User: The target is an acylphosphatase from Rhizobiaceae, and the site spans helices and nearby loops. The binder is an antibody Fv.

Target sequence: MDMVADFTFKGSLVCESFLGFARHRAARLDLQLDIARCDDASARMSVTGAEALVDMFEMACSLGPYDCLITDIERTDRSS

Starting antibody: VH: QVQLVQSGAEVKKPGSSVKVSCKASGGSSKVYLMHWVRQAPGQGLEWMGEILMIIGDADYNQRFKGRVTITADESTSTAYMELSSLRSEDTAVYYCARTEKLGGRRIIGIWGQGTLVTVSS VL: DIVMTQTPLSLSVTPGQPASISCRSSQSLEVSGDINLLHWYLQKPGQSPQLLIYEASNRASGVPDRFSGSGSGTDFTLKISRVEAEDVGVYYCMQNWQLPLTFGQGTKLEIK

The predicted pose of the binder on its target:
Amino acid sequence: MDMVADFTFKGSLVCESFLGFARHRAARLDLQLDIARCDDASARMSVTGAEALVDMFEMACSLGPYDCLITDIERTDRSS
Amino acid sequence: QVQLVQSGAEVKKPGSSVKVSCKASGGSSKVYLMHWVRQAPGQGLEWMGEILMIIGDADYNQRFKGRVTITADESTSTAYMELSSLRSEDTAVYYCARTEKLGGRRIIGIWGQGTLVTVSS
Amino acid sequence: DIVMTQTPLSLSVTPGQPASISCRSSQSLEVSGDINLLHWYLQKPGQSPQLLIYEASNRASGVPDRFSGSGSGTDFTLKISRVEAEDVGVYYCMQNWQLPLTFGQGTKLEIK
């Protein structure tokens, strides 16, 4: 059963780079990714899929691409 | 406190393949990149590729033209580098190295002891 | 590929004297927040490389304060204020702005 997680990634971002990183990881993990917004301080998105894979997505994005700094992650889960 | 321990030295013939292992121990983080860097005798450092251990997603230096394969076994915290179609120019010390989160960024900070691979006919 | 060019390639220094090593990149290594993705490593004889300076100017843990890094954009400098015998080895700059990661050619530091 799929879940939905809402994420806000905060830090110093290069949006093209960060969103590319996030899309690539979501595709690798077979997750649905919906981008809400991004600027140089934060990126907001929703991720849908199996909980274990959503957890892996969060862990991968906490590392991020070389030109981004992630200092905080806010996550809110919605029950299926 | 993280340590990277590599497999032992190897002697190989031209045309064969070598697979070097690198096991990470210590530390609490599962989210890091493992890199492979080689150094021919008396020469500088050459980056071969990297792998995001938790997903197994690898990226390669194009210079190796598909001869290198980097894999990971996340359950044992072990990365592998396989170099095929060996030539005498591939004689080098092969290092694994992993990122640390310094200032919140992904920076190579921890290196294995190196593995000498000698290719001779 | 980003080309990293170090000068000098070899340096012979009397103990207690300063040393300076230059690294130039073929394109800017600056990212937002005035951060530069340029790092310095030392490889002592017979050892693996070790991180000295990250992001141009930050000393890694355990690195003596006689080591300092500076620069931005395409020009970077590593300085040792007073060289000691233990500083012997090869110094490399490295960029992680983009793949492939690339190193400078190395600068060999020796004691006179």

What does the site offer?

Model: The target's helices present hydrophobic Leu29, Met59, Ala60 and Leu63, along with a basic patch of His24, Arg25 and Arg28. A loop carries Tyr66 and Asp67 and leads toward Leu69 on a strand. Numbering is sequential along each chain, not by an antibody scheme. All structures and binding outcomes here are computed, not measured.

User: The first design changes heavy isoleucine 54 to leucine. What happens?

Model: The isoleucine rests against target Met59. With leucine, the design comes out far behind the start in the prediction, and no reliable pose emerges. Since the two side chains are isomers, the position of the branch probably matters more than hydrophobicity alone.

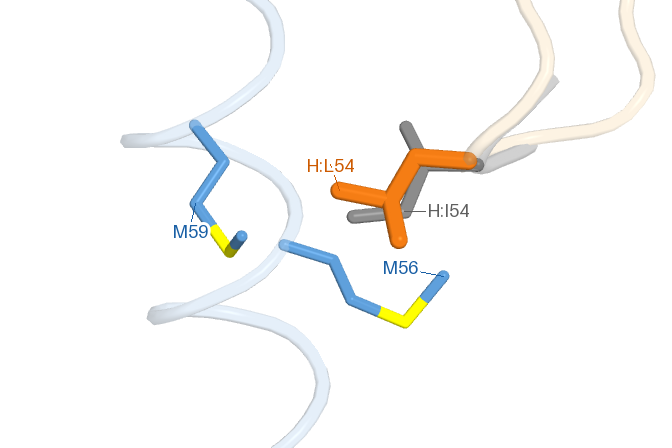
Heavy isoleucine 54 (gray) to leucine (orange), overlaid on the earlier pose, with target Met56 and Met59 in blue. In every panel, a dashed line is a polar contact in that particular model; the discussion ignores those that don't recur across predictions.

User: What about light leucine 101 to valine?

Model: This leucine lies against target Tyr66. Predicted affinity decreases sharply, and the antibody's placement becomes uncertain. Valine is one carbon shorter and may not fit the ring as leucine does.

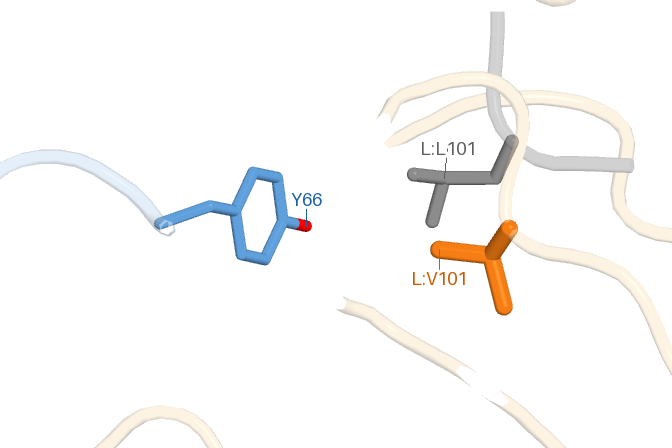
Light leucine 101 to valine, beside target Tyr66.

User: And heavy isoleucine 55 to glutamate?

Model: The isoleucine touches target Arg25 and Leu29. The design is far inferior by the score and has no dependable pose. An acid might seem suited to the arginine, but it probably makes a poor neighbour for the nonpolar leucine.

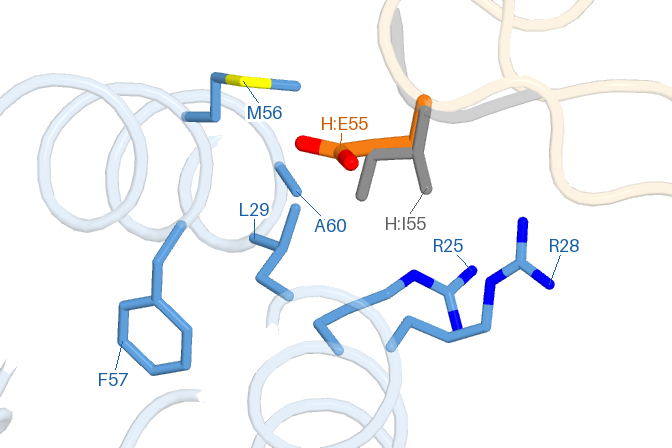
Heavy isoleucine 55 to glutamate, overlaid on the earlier pose near target Arg25, Arg28 and Leu29.

User: How does heavy histidine 35 to phenylalanine fare?

Model: The histidine only grazes target Tyr66. This design falls far behind in the prediction, with no clear binding arrangement. So faint a contact does not explain the result, though the histidine may help support the antibody's own loops.

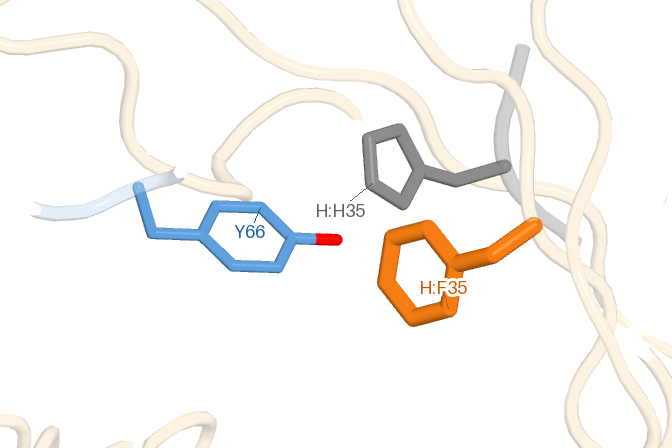
Heavy histidine 35 to phenylalanine, with target Tyr66.

User: What if heavy arginine 106 to tryptophan comes with light serine 32 to asparagine?

Model: The arginine lies along target Leu63, Gly64, Pro65 and Tyr66 and hydrogen bonds to the Gly64 backbone. The serine hydrogen bonds to target Ser12. Predicted affinity decreases, and the new contacts are uncertain. Tryptophan may be too bulky here, but the two mutations' effects cannot be separated.

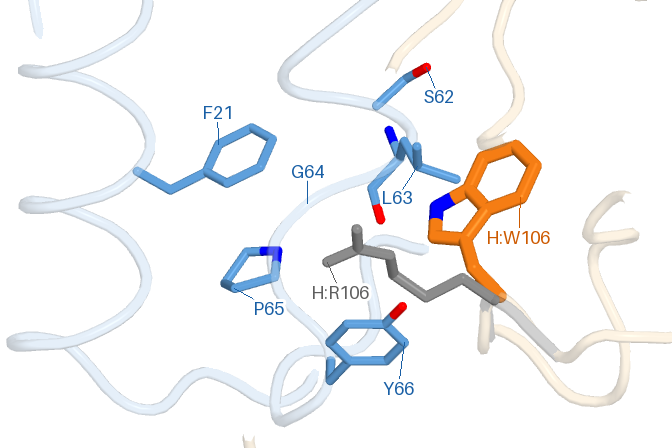
Heavy arginine 106 to tryptophan, overlaid on the earlier pose along target Leu63 through Tyr66.

User: What does heavy glutamate 50 to tyrosine do?

Model: The glutamate both touches target Tyr66 and hydrogen bonds to it. By the score, the replacement is greatly inferior, and it yields no trustworthy pose. A carboxylate is a good acceptor for a tyrosine hydroxyl, whereas a second ring probably crowds it.

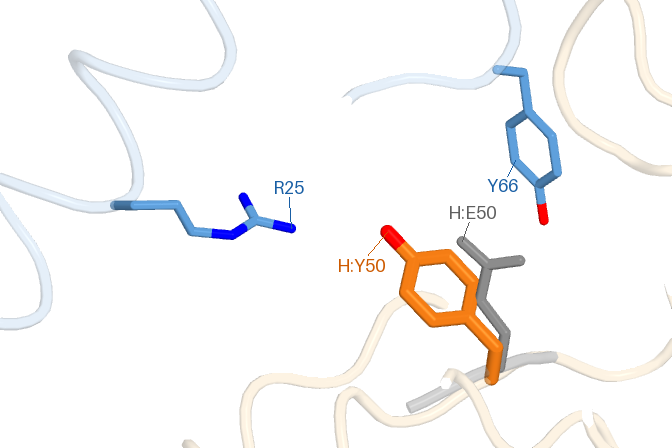
Heavy glutamate 50 to tyrosine, overlaid on the earlier pose with target Arg25 and Tyr66.

User: And heavy lysine 101 to arginine?

Model: The lysine has no consistent target contact in the incumbent, which is still the starting design. A large decrease in predicted affinity follows, and the pose is unresolved. The charge is unchanged, and the contacts offer no explanation.

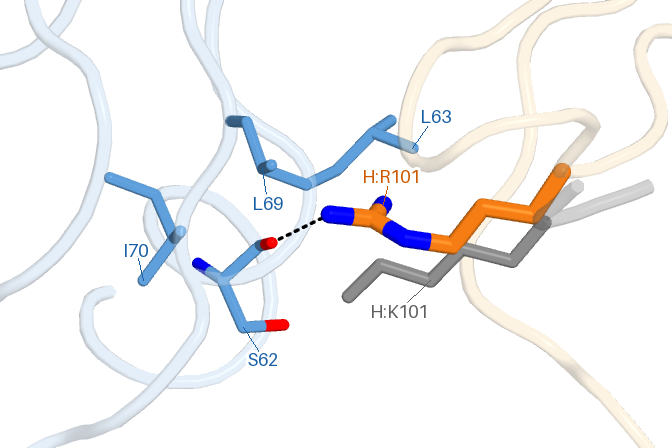
Heavy lysine 101 to arginine, with target Ser62, Leu63, Leu69 and Ile70.

User: How about light leucine 101 to tyrosine?

Model: This again replaces a leucine that touches target Tyr66. The design comes out far behind in the prediction and cannot be placed reliably. With both smaller valine and larger tyrosine losing, the position seems to need something close to leucine's size and shape.

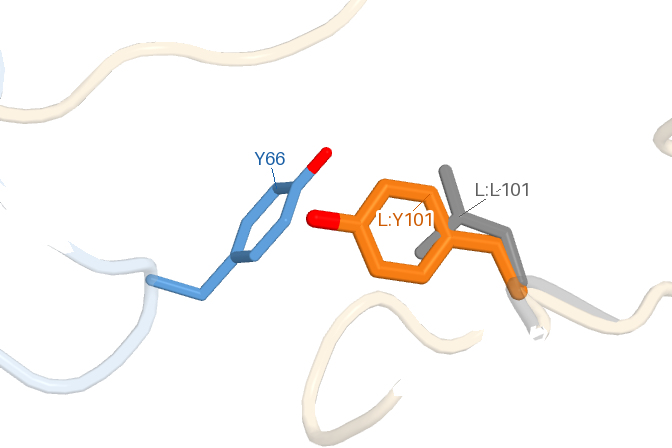
Light leucine 101 to tyrosine, overlaid on the earlier pose beside target Tyr66.

User: What follows from light asparagine 96 to threonine?

Model: The asparagine also sits against target Tyr66. Threonine is inferior by the score, leaving no well-defined pose. Its branch close to the backbone may fit less comfortably beside the ring.

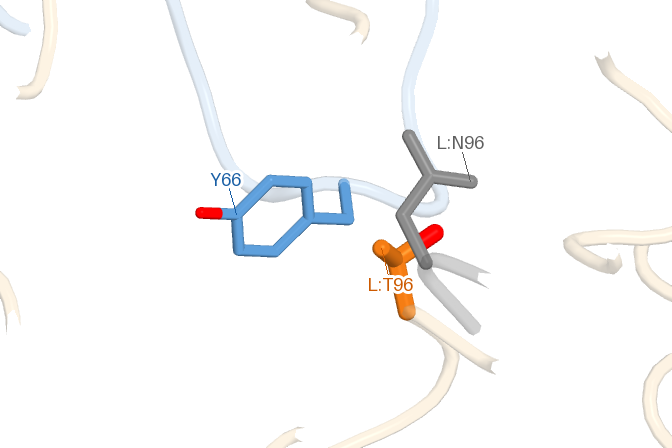
Light asparagine 96 to threonine, next to target Tyr66.

User: What about heavy arginine 106 to proline?

Model: This is the arginine that runs from target Leu63 to Tyr66 and bonds to the Gly64 backbone. Predicted affinity increases greatly, and this design becomes the incumbent, so the proline is carried forward.

Proline keeps the contacts with target Leu63 and Tyr66 but gives up Gly64 and Pro65. Elsewhere, light Leu37 now meets target Tyr66, while light Ser32 loses its hydrogen bond to target Ser12. The compact, nonpolar ring probably stiffens the third heavy loop while suiting its hydrophobic neighbours. Neither lost hydrogen bond appears essential.

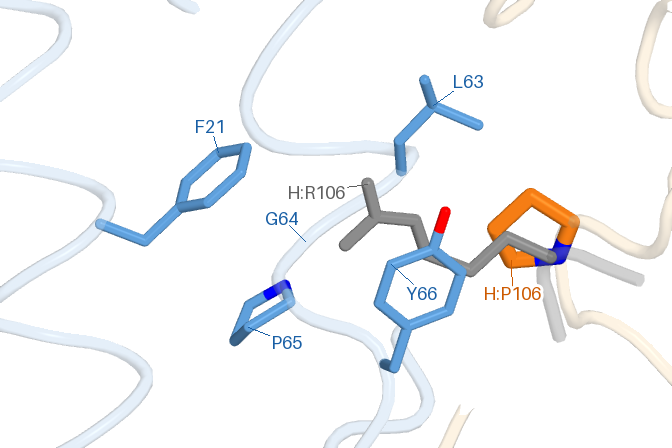
Heavy arginine 106 to proline, with target Phe21 and Leu63 through Tyr66.

User: And heavy arginine 105 to serine?

Model: This arginine leans on target Leu69. Against the new incumbent, the design lands far behind in the prediction, without a convincing pose. Arginine's long carbon stem can act as a hydrophobic surface, and serine probably lacks the reach.

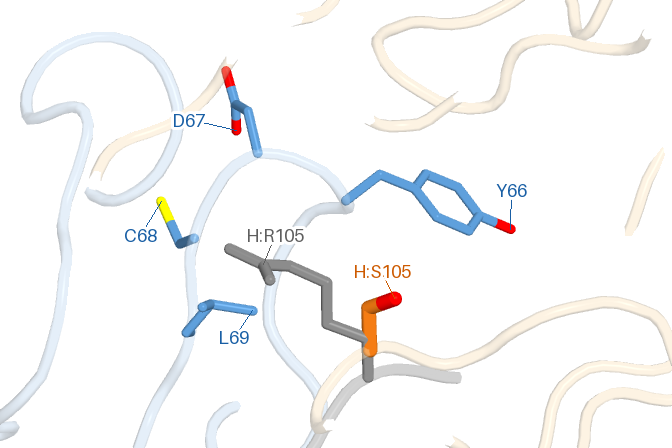
Heavy arginine 105 to serine, near target Tyr66 through Leu69.

User: How does heavy aspartate 57 to tyrosine compare?

Model: In the incumbent, the aspartate hydrogen bonds to target His24 and forms salt bridges with Arg25 and Arg28, also resting against the latter. Predicted affinity decreases steeply, and the pose is in doubt. A large neutral ring presumably cannot replace a compact negative charge at this basic patch.

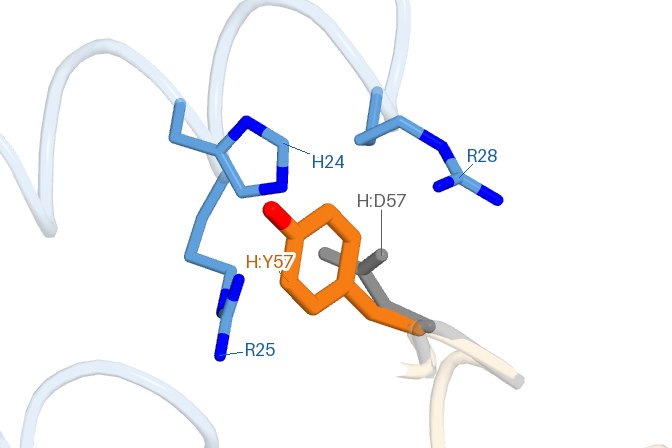
Heavy aspartate 57 to tyrosine, overlaid on the earlier pose with target His24, Arg25 and Arg28.

User: What happens with light valine 31 to tyrosine?

Model: The valine touches target Asp67. The score rates this design far inferior, and its contacts cannot be read with confidence. There may be too little room for an aromatic ring against the target loop.

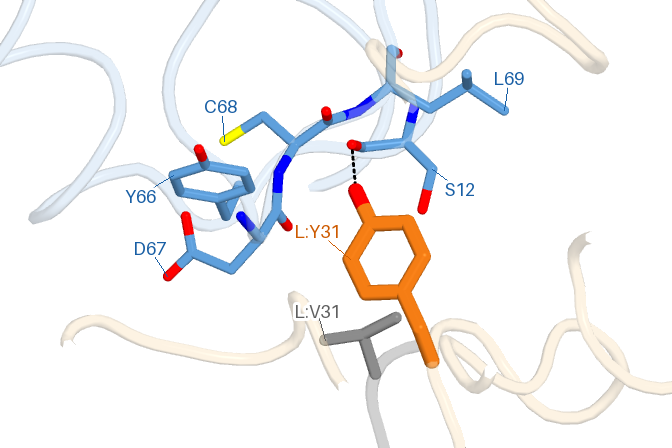
Light valine 31 to tyrosine, with target Ser12 and Tyr66 through Leu69.

User: And heavy aspartate 57 to glutamine together with light valine 31 to tyrosine?

Model: The aspartate engages target His24, Arg25 and Arg28, and the valine meets target Asp67. The pair comes out far behind in the prediction, with no settled pose. Glutamine removes the charge, but the tyrosine mutation already loses heavily alone, so glutamine's share is unknown.

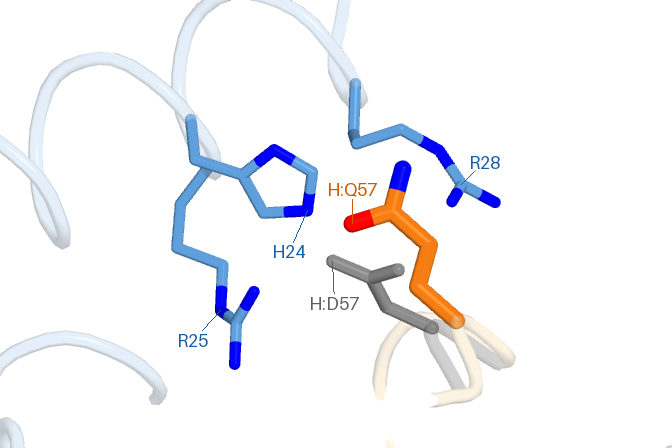
Heavy aspartate 57 to glutamine, overlaid on the earlier pose near target His24, Arg25 and Arg28.

User: What about heavy aspartate 57 to threonine alone?

Model: The same hydrogen bond and salt bridges to the target's basic patch are at stake. Predicted affinity decreases by a wide margin, and no reliable pose is found. Threonine is near aspartate in size, so lost charge is a likelier common cause than bulk for the results at this position.

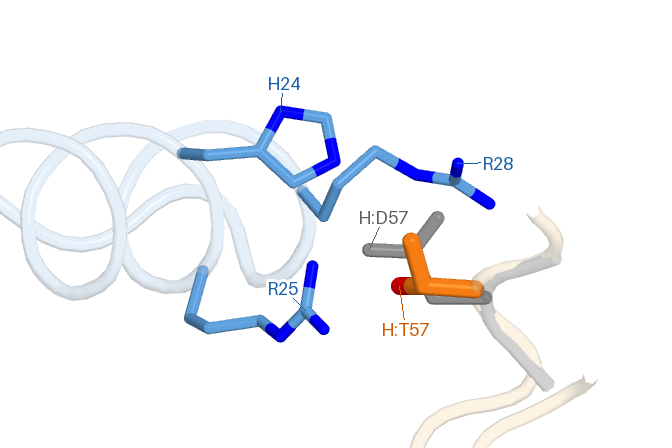
Heavy aspartate 57 to threonine, overlaid on the earlier pose beside target His24, Arg25 and Arg28.

User: How does light aspartate 34 to glycine fare alongside light tryptophan 97 to arginine?

Model: The aspartate makes no lasting target contact, and the tryptophan just brushes target Tyr66. This design comes out ahead in the prediction and becomes the incumbent, keeping both mutations.

Light Arg97 forms a salt bridge with target Asp67, while the glycine has no regular target partner. The new charge pair is a plausible cause. However, removing the aspartate could also ease repulsion or alter its loop, so neither mutation can take the credit alone.

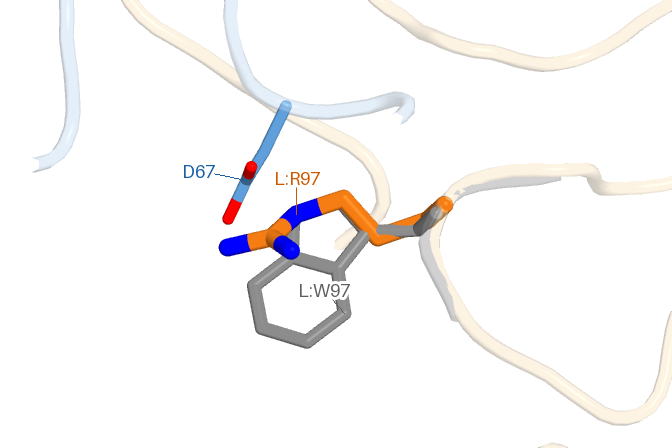
Light tryptophan 97 to arginine, with target Asp67.

User: And heavy serine 29 to aspartate?

Model: The serine has no persistent contact with the target. Predicted affinity is essentially unchanged, and the incumbent stays. The aspartate finds no steady partner either, which suggests that this position lies outside the working interface.

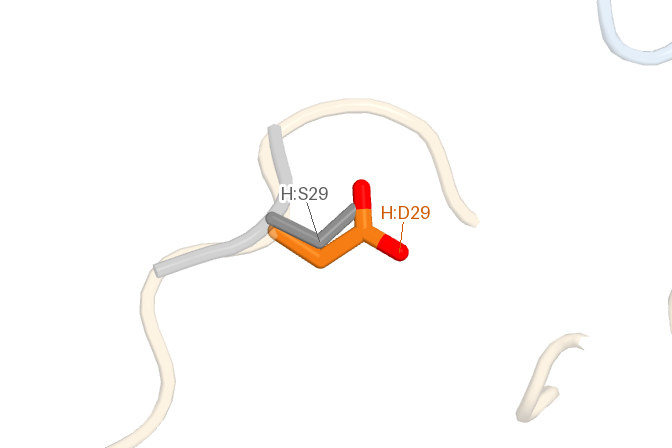
Heavy serine 29 to aspartate, with no target residue close enough to be drawn.

User: Which design is best overall?

Model: It is the one combining heavy arginine 106 to proline, light aspartate 34 to glycine and light tryptophan 97 to arginine. It is far superior to the start by the score, and its interface is predicted with confidence.

Final antibody: VH: QVQLVQSGAEVKKPGSSVKVSCKASGGSSKVYLMHWVRQAPGQGLEWMGEILMIIGDADYNQRFKGRVTITADESTSTAYMELSSLRSEDTAVYYCARTEKLGGRPIIGIWGQGTLVTVSS VL: DIVMTQTPLSLSVTPGQPASISCRSSQSLEVSGGINLLHWYLQKPGQSPQLLIYEASNRASGVPDRFSGSGSGTDFTLKISRVEAEDVGVYYCMQNRQLPLTFGQGTKLEIK

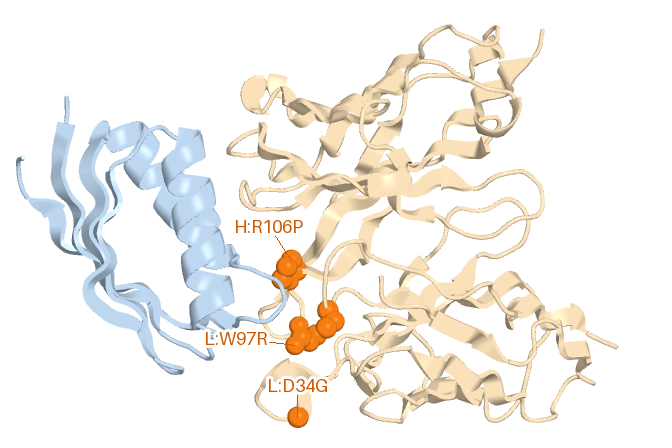
The whole final complex, with the target in pale blue, the binder in pale orange and side chains that differ from the start as orange spheres.

User: What does this target want from a binder?

Model: The predictions favor a close fit around target Tyr66. Heavy Glu50 supplies a hydrogen bond, while heavy Leu33, heavy Pro106, light Asn96 and light Leu101 surround the ring. Compact, rigid proline at heavy 106, which also touches target Leu63, is the only mutation to raise predicted affinity on its own.

On the helices, they favor aliphatic side chains: heavy Val31, Leu52, Ile54 and Ile55 together cover target Leu29, Met59, Ala60 and Leu63. The basic patch suits a short acid. In the final model, heavy Asp57 hydrogen bonds to target His24 and pairs with Arg25, while the backbone of heavy Gly56 bonds to target Arg28.

Beside target Asp67, the favored design has a small side chain at light 31 and a positive one at light 97, though the latter is tested only alongside light Gly34. It also keeps two long side chains, with heavy Arg105 against target Leu69 and heavy Lys101 now bonding to the backbone of target Ser62.

The predictions argue against aromatic replacements at heavy 35, 50 and 57 or light 31 and 101. They also disfavor an acid at heavy 55, a neutral residue at heavy 57 and a short one at heavy 105. Even conservative mutations at heavy 54, heavy 101, light 96 and light 101 lower predicted affinity, so side-chain shape appears to matter as well as chemical class.